The target is an ArsR family transcriptional regulator from Maridesulfovibrio sp., or possibly one domain of it. Its binding site is largely helical and mixes nonpolar and charged side chains.

Target sequence: MDYPERVAQHLRITILRFLQEEANYALNEDILLDLTVEYAFDRDSSRLRKELRWLEDQGLVELKDVNGLYIATLTKRGSDVANGKKHDGVKKPEPRL

Starting binder, a 121-residue nanobody: EVQLVESGGGLVQPGGSLRLSCAASGSTPGVYLEAWYRQAPGKGRELVAGIMRKGYTIYADSVKGRFTISRDNAKNTLYLQMNSLRPEDTAVYYCAFLIRSRSGLGVDKYWGQGTLVTVSS

Backbone model:
């Protein structure tokens, strides 16, 4: 796993876990950007959009564009992966406390 | 509004241990992340460890295996257990809460005042 892919896989699991914690399993991309900057070590909205699209292509989230802002909603497959189901391209989740 | 007060910093020799505490007062119904950051002299502030609402944890690679974040919900207190301390861990440590904004469209970050940790022989 090279350096850029390792970072991407970490960002992907982080996104899925934040969505999993929401009662409606959804967050807009501005909230996701604020939250994921702590995990990606930079603030890069283009990278976040790229990873959101990748997650949608994999069937792990659904994206809706509302006035130029993505809202990401976790799918059932995405929830399974957030909980530890293996998925190529997504880092294995860290243990819960 | 939430108020955060850190304690537990001090001077410790390499290889030693410290436990930092962050007492939270006020209501945090929309918290996304409770975290410890640190800032060494002349450097930017960096995430050390964080804990999500449902207990998922994150750690910076430099502290993984040595530091443990935990939370006592009954006391509304966030902890950072720091073991095997090294001189490069010297920094001011800050507690931070990331909370859904009042509008619901963003995230507000609340900071404590910091507690100094010095690791020196």
């Amino acid at each position: 796993m090279d350096y850029p892919e390792r970072v991407a896989q970490h960002l992907r699991i982080t996104i899925l876990r934040f969505l999993q914690e929401e009662a409606n399993y959804a967050l807009n991309e501005d909230i996701l950007l604020d939250l994921t900057v702590e995990y990606a070590f930079d603030r890069d909205s283009s990278r976040l959009r790229k990873e959101l699209r990748w997650l949608e292509d994999q069937g792990l989230v659904e994206l809706k564009d509302v006035n130029g802002l993505y809202i990401a909603t976790l799918t059932k497959r995405g929830s399974d992966v957030a909980n530890g189901k293996k998925h190529d391209g997504v880092k294995k989740p860290e243990p819960r406390l | 509004e939430v108020q955060l007060v850190e304690s537990g910093g001090g001077l410790v020799q390499p290889g030693g241990s410290l436990r930092l505490s962050c007492a939270a007062s006020g209501s945090t119904p929309g918290v996304y992340l409770e975290a410890w950051y640190r800032q060494a002299p002349g450097k930017g502030r960096e995430l050390v460890a964080g804990i999500m609402r449902k207990g998922y944890t994150i750690y910076a690679d430099s502290v993984k295996g040595r530091f443990t974040i935990s939370r006592d919900n009954a006391k509304n207190t966030l902890y950072l257990q720091m073991n095997s301390l090294r001189p490069e861990d010297t920094a001011v440590y800050y507690c931070a809460f990331l909370i859904r904004s009042r509008s619901g469209l963003g995230v507000d970050k609340y900071w404590g005042q910091g507690t100094l940790v010095t690791v020196s022989s």

Residues are numbered sequentially along each chain, not by an antibody scheme. All structures and binding effects here are inferred by computation, not observed.

The first design carries M52F in CDR2, where the binder's Met52 lies against target Arg17, Phe18 and Glu21. Taken on its own, M52F is predicted to disfavor binding. The variant cannot be placed reliably on the target, so no contacts explain the result, and Met52 stays.

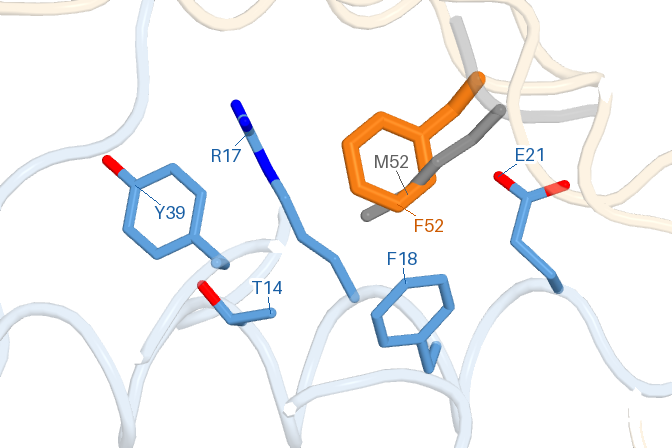
M52F beside target Arg17, Phe18 and Glu21, with the old side chain gray, the new one orange and target residues blue. These views use one predicted model apiece and draw its polar contacts as dashes; some don't hold up in repeat predictions, and the text doesn't count them.

Y56F alters a CDR2 tyrosine that touches target Arg17, Glu21 and Arg96 and hydrogen-bonds to the last. Compared with the best design so far, predicted affinity is about the same. Phe56 keeps only the Arg17 contact, but a new salt bridge from binder Asp61 to target Arg6 may compensate. Tyr56 is retained.

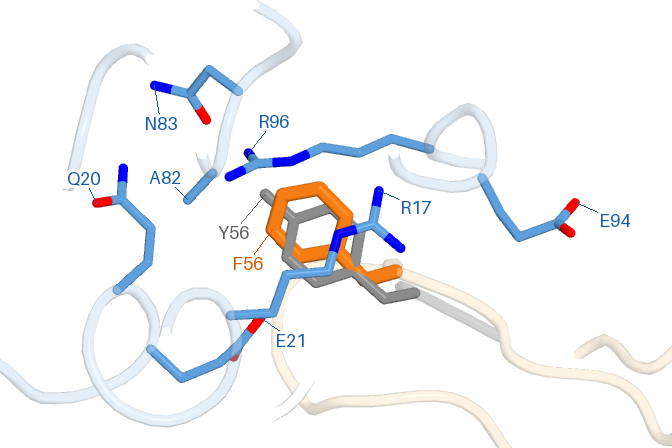
Y56F with target Arg17, Glu21 and Arg96.

V107F replaces a CDR3 valine that rests on target Asp34 and Leu35, its backbone hydrogen-bonded to Asp34. The result is a large predicted setback. No dependable binding arrangement emerges, perhaps because the ring is too bulky for this spot.

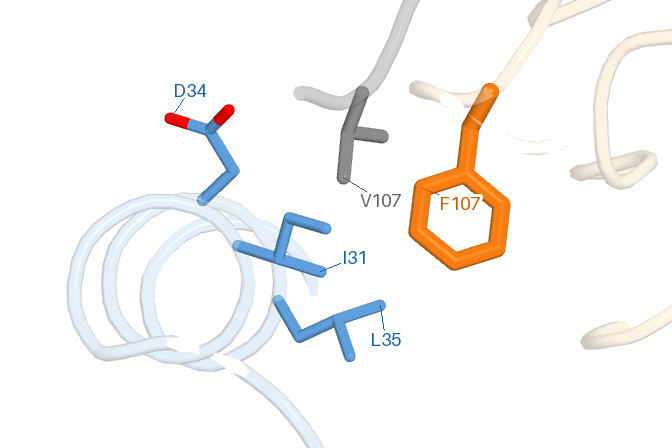
V107F with target Ile31, Asp34 and Leu35.

M52K returns to the methionine beside target Arg17, Phe18 and Glu21. By itself, it is predicted to disfavor binding strongly. The modelled complex is uncertain, but a positive charge may be poorly tolerated so near Arg17 and the nonpolar Phe18.

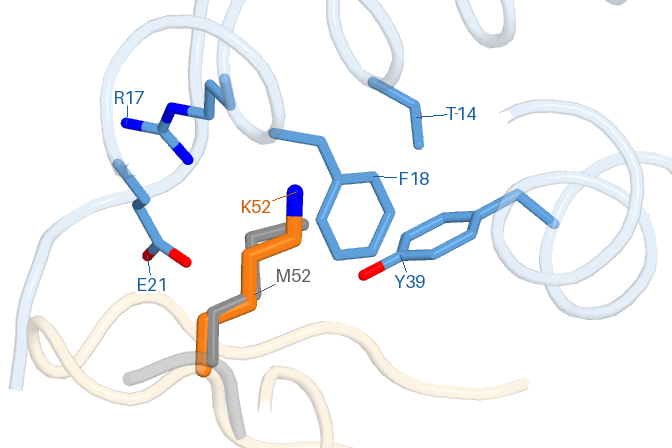
M52K, laid onto the earlier design's pose, near target Arg17, Phe18 and Glu21.

Y59K changes a CDR2 tyrosine that only grazes target Glu94. Against the best design so far, computed affinity is essentially unchanged. Lys59 merely brushes target Tyr39, suggesting a peripheral side chain. Binder Asp61 gains a salt bridge to target Arg6, while binder Lys64 loses its bridge to Glu94. Tyr59 stays.

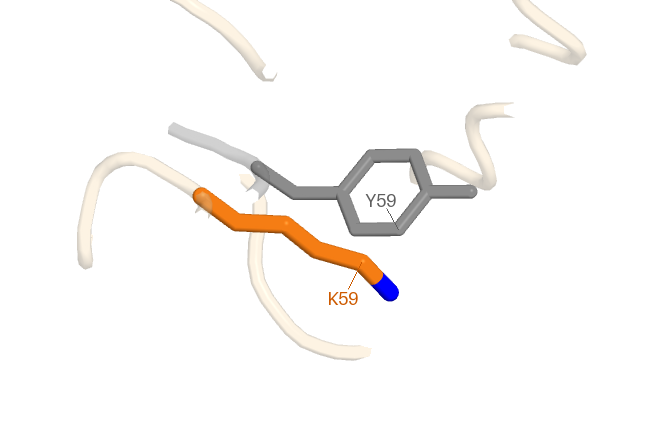
Y59K, with no target residue close enough to draw.

R53Y replaces a CDR2 arginine that hydrogen-bonds with target Glu21 and forms a salt bridge with Glu22. The prediction is a large setback. No credible complex is found; plausibly, this acidic pair suits a flexible, positive side chain better than a neutral ring.

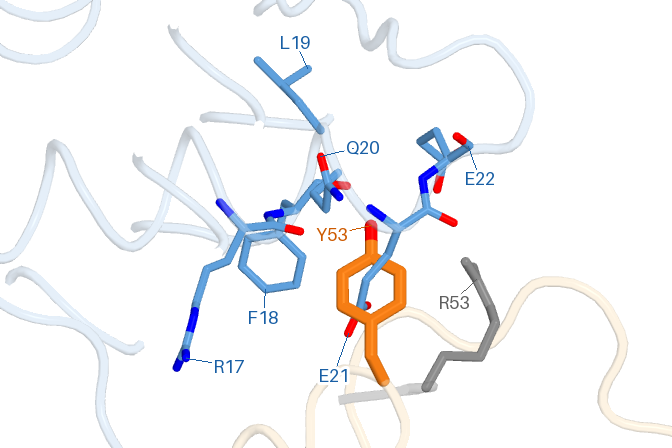
R53Y, laid onto the earlier design's pose, near target Gln20, Glu21 and Glu22.

I58D alters a CDR2 isoleucine lying against target Tyr39. Taken alone, it is predicted to favor binding. Asp58 keeps that contact and adds a hydrogen bond to target His10, a polar partner that isoleucine's side chain cannot satisfy.

The surroundings shift too. Binder Leu33 meets target Tyr39, and binder Tyr37 and Lys54 hydrogen-bond to the target backbone at Glu38 and Gln20, respectively. Contacts with target Leu97 are lost, as is the bridge from binder Arg53 to target Glu22, which therefore seems dispensable. The I58D variant becomes the best design so far.

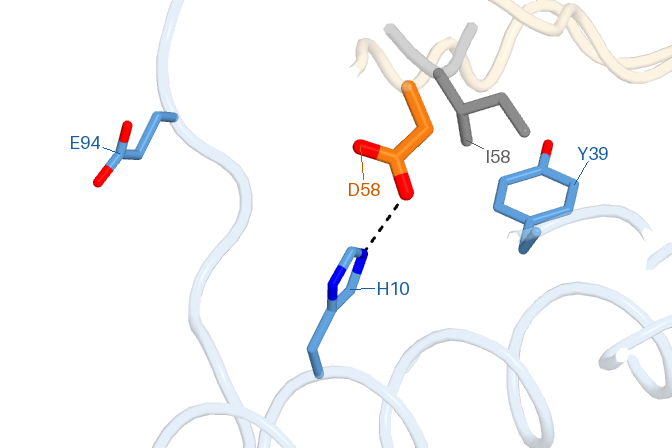
I58D with target His10, Tyr39 and Glu94.

On this background, L98Y changes a CDR3 leucine touching target Leu35 and Glu38. Relative to the best design so far, the binder loses predicted affinity. It sits differently, with Tyr98 hydrogen-bonded to target Asp2 and resting on Pro4. The larger side chain may not fit the original arrangement.

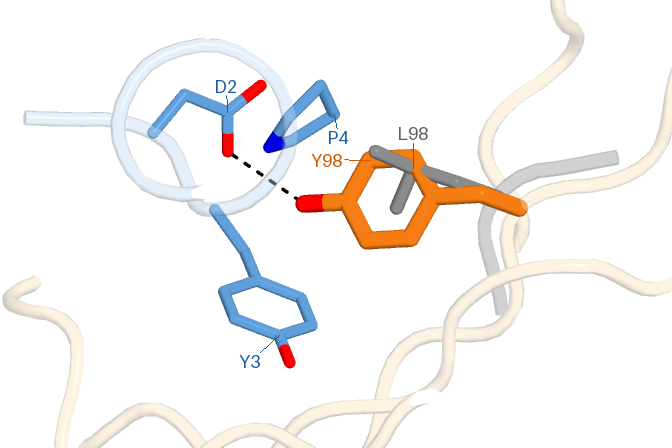
L98Y near target Asp2, Tyr3 and Pro4, with the old binder laid onto the new pose.

D58A replaces the aspartate that engages target His10 and Tyr39. This is a computed setback. Ala58 still touches Tyr39 but makes no hydrogen bond to His10. Since isoleucine and alanine both trail aspartate, the benefit probably comes from the carboxylate and not simply from reduced bulk.

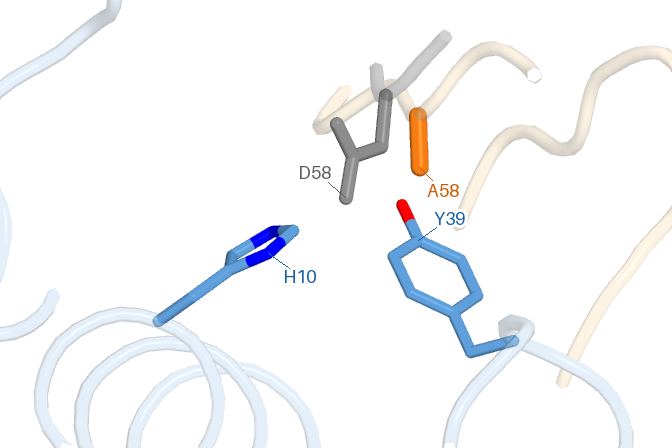
D58A with target His10 and Tyr39.

L98I exchanges the leucine on target Leu35 and Glu38 for its isomer. On its own, it appears binding-neutral in the prediction. Ile98 retains only the Glu38 contact, suggesting that an aliphatic side chain of this size suffices. Leu98 is kept.

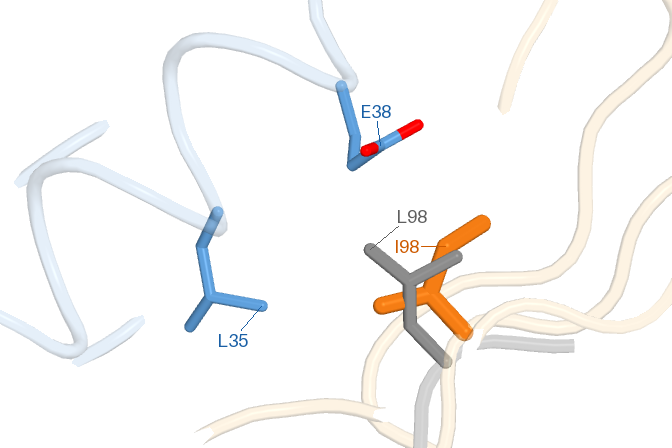
L98I with target Leu35 and Glu38.

Y32I alters a CDR1 tyrosine that now lies against target Leu27 and Leu35. Compared with the best design so far, modelled affinity falls. Ile32 touches target Phe18 and Leu35 but not Leu27, and binder Val107 loses contact with target Asp34. Despite new contacts elsewhere, a branched side chain may cover this patch less well than a ring.

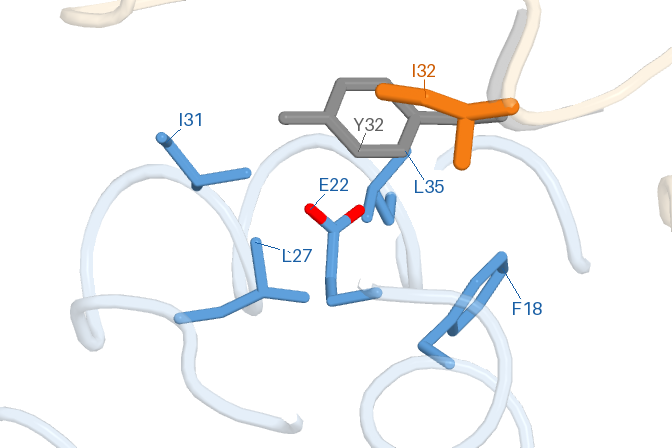
Y32I with target Phe18, Leu27 and Leu35.

Y32F removes only the hydroxyl from that same tyrosine on target Leu27 and Leu35. The outcome is a predicted improvement. Phe32 keeps both leucines and reaches target Ile31, as does binder Val107. This nonpolar patch seems to prefer a ring without a polar tip. Y32F/I58D is carried forward.

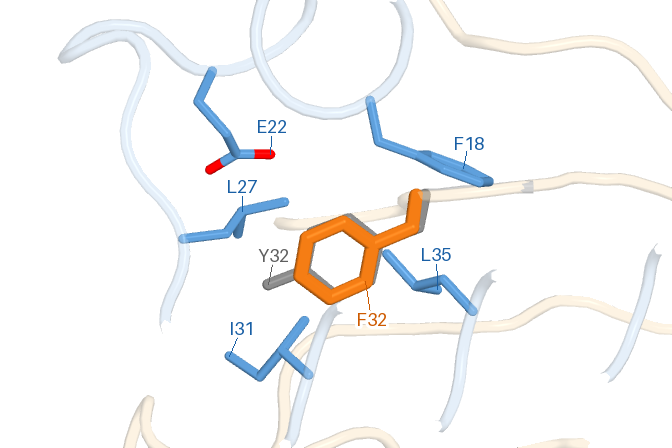
Y32F with target Leu27, Ile31 and Leu35.

V107L lengthens the valine now nestled against target Ile31, Asp34 and Leu35. Taken by itself, it is predicted to disfavor binding strongly. Leu107 touches only Leu35, and binder Phe32 and Leu98 lose target Ile31 and Leu35, respectively, although other contacts appear. Together with V107F, this suggests little room for anything larger than valine.

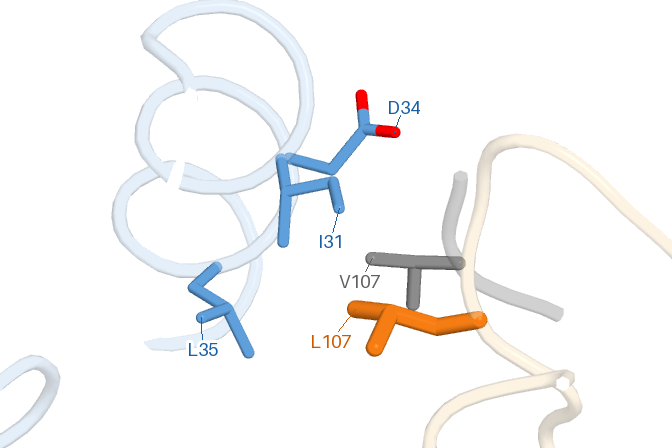
V107L with target Ile31, Asp34 and Leu35.

M52F is next made in the Y32F/I58D background, where Met52 still touches target Arg17, Phe18 and Glu21. Against the best design so far, the binder gains predicted affinity. Phe52 keeps the same partners. Binder Phe32 trades target Leu27 and Ile31 for Phe18, while binder Tyr37 gives up a hydrogen bond to target Glu38 and engages Tyr39.

The same substitution was unfavorable in the starting design, so the intervening changes may have let the interface accommodate the ring, though neither can be singled out. Y32F/M52F/I58D is carried forward.

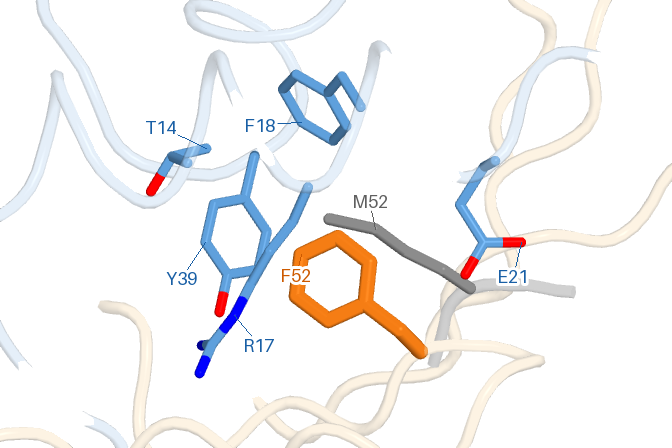
M52F with target Arg17, Phe18, Glu21 and Tyr39.

Y59I changes a tyrosine that now touches target Glu94 and hydrogen-bonds through its backbone to target Lys91. The computed change is neutral. Ile59 preserves both interactions, which seem not to need the ring, though binder Tyr37 loses its bond to the backbone of target Glu38. Tyr59 stays.

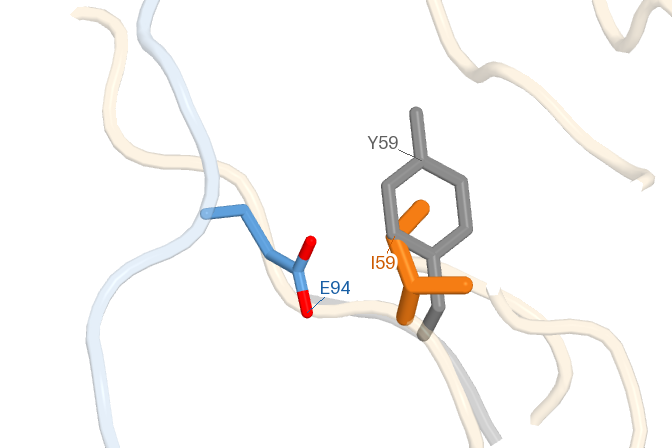
Y59I with target Glu94.

R100W replaces a CDR3 arginine that forms a salt bridge with target Glu22. Taken alone, it is predicted to disfavor binding strongly. Trp100 lies elsewhere, against target Asn28, Val66 and Leu69, and hydrogen-bonds to Asp30. Binder Leu98 and Val107 both lose target Glu38. Exchanging the charge for a bulky ring probably displaces the loop.

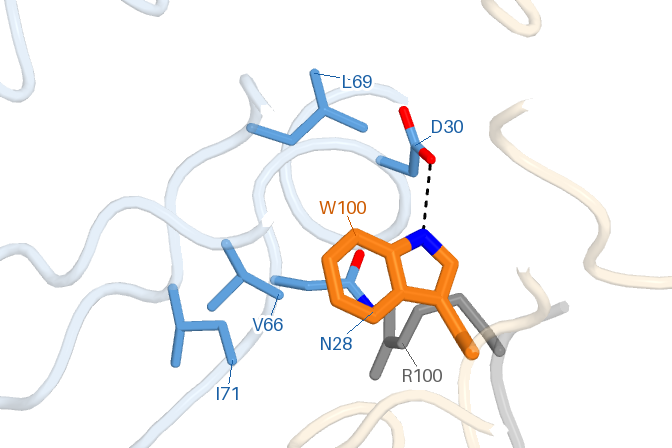
R100W near target Asn28, Asp30, Val66 and Leu69, with the old binder laid onto the new pose.

The best design overall is Y32F/M52F/I58D. It is predicted to bind far better than the starting nanobody, and its interface is modelled with confidence.

Final sequence: EVQLVESGGGLVQPGGSLRLSCAASGSTPGVFLEAWYRQAPGKGRELVAGIFRKGYTDYADSVKGRFTISRDNAKNTLYLQMNSLRPEDTAVYYCAFLIRSRSGLGVDKYWGQGTLVTVSS

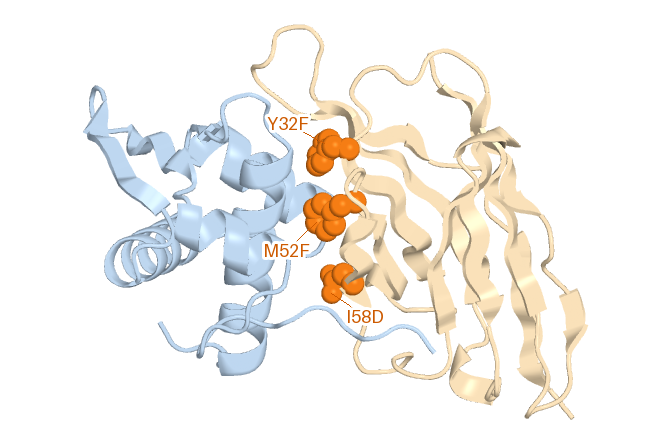
The final complex, with the target pale blue, the binder pale orange and the Y32F/M52F/I58D side chains as orange spheres.

Against this target, the predictions favor a nonpolar core surrounded by matched polar groups. In the core, they prefer phenylalanine at binder position 32, over target Phe18 and Leu35, with valine at 107 and leucine or isoleucine at 98. Position 52 suits a nonpolar side chain, with phenylalanine favored once Phe32 and Asp58 are present. Around the core, they favor aspartate at 58, which finally engages target His10, Tyr39 and Lys91, and arginines at 53 and 100, facing target Glu21 and Glu22. Position 59 is permissive, and 56 tolerates loss of its hydroxyl, at least in the starting design. The predictions argue against enlarging 107 or 98, placing lysine at 52, or trading either arginine for an aromatic ring.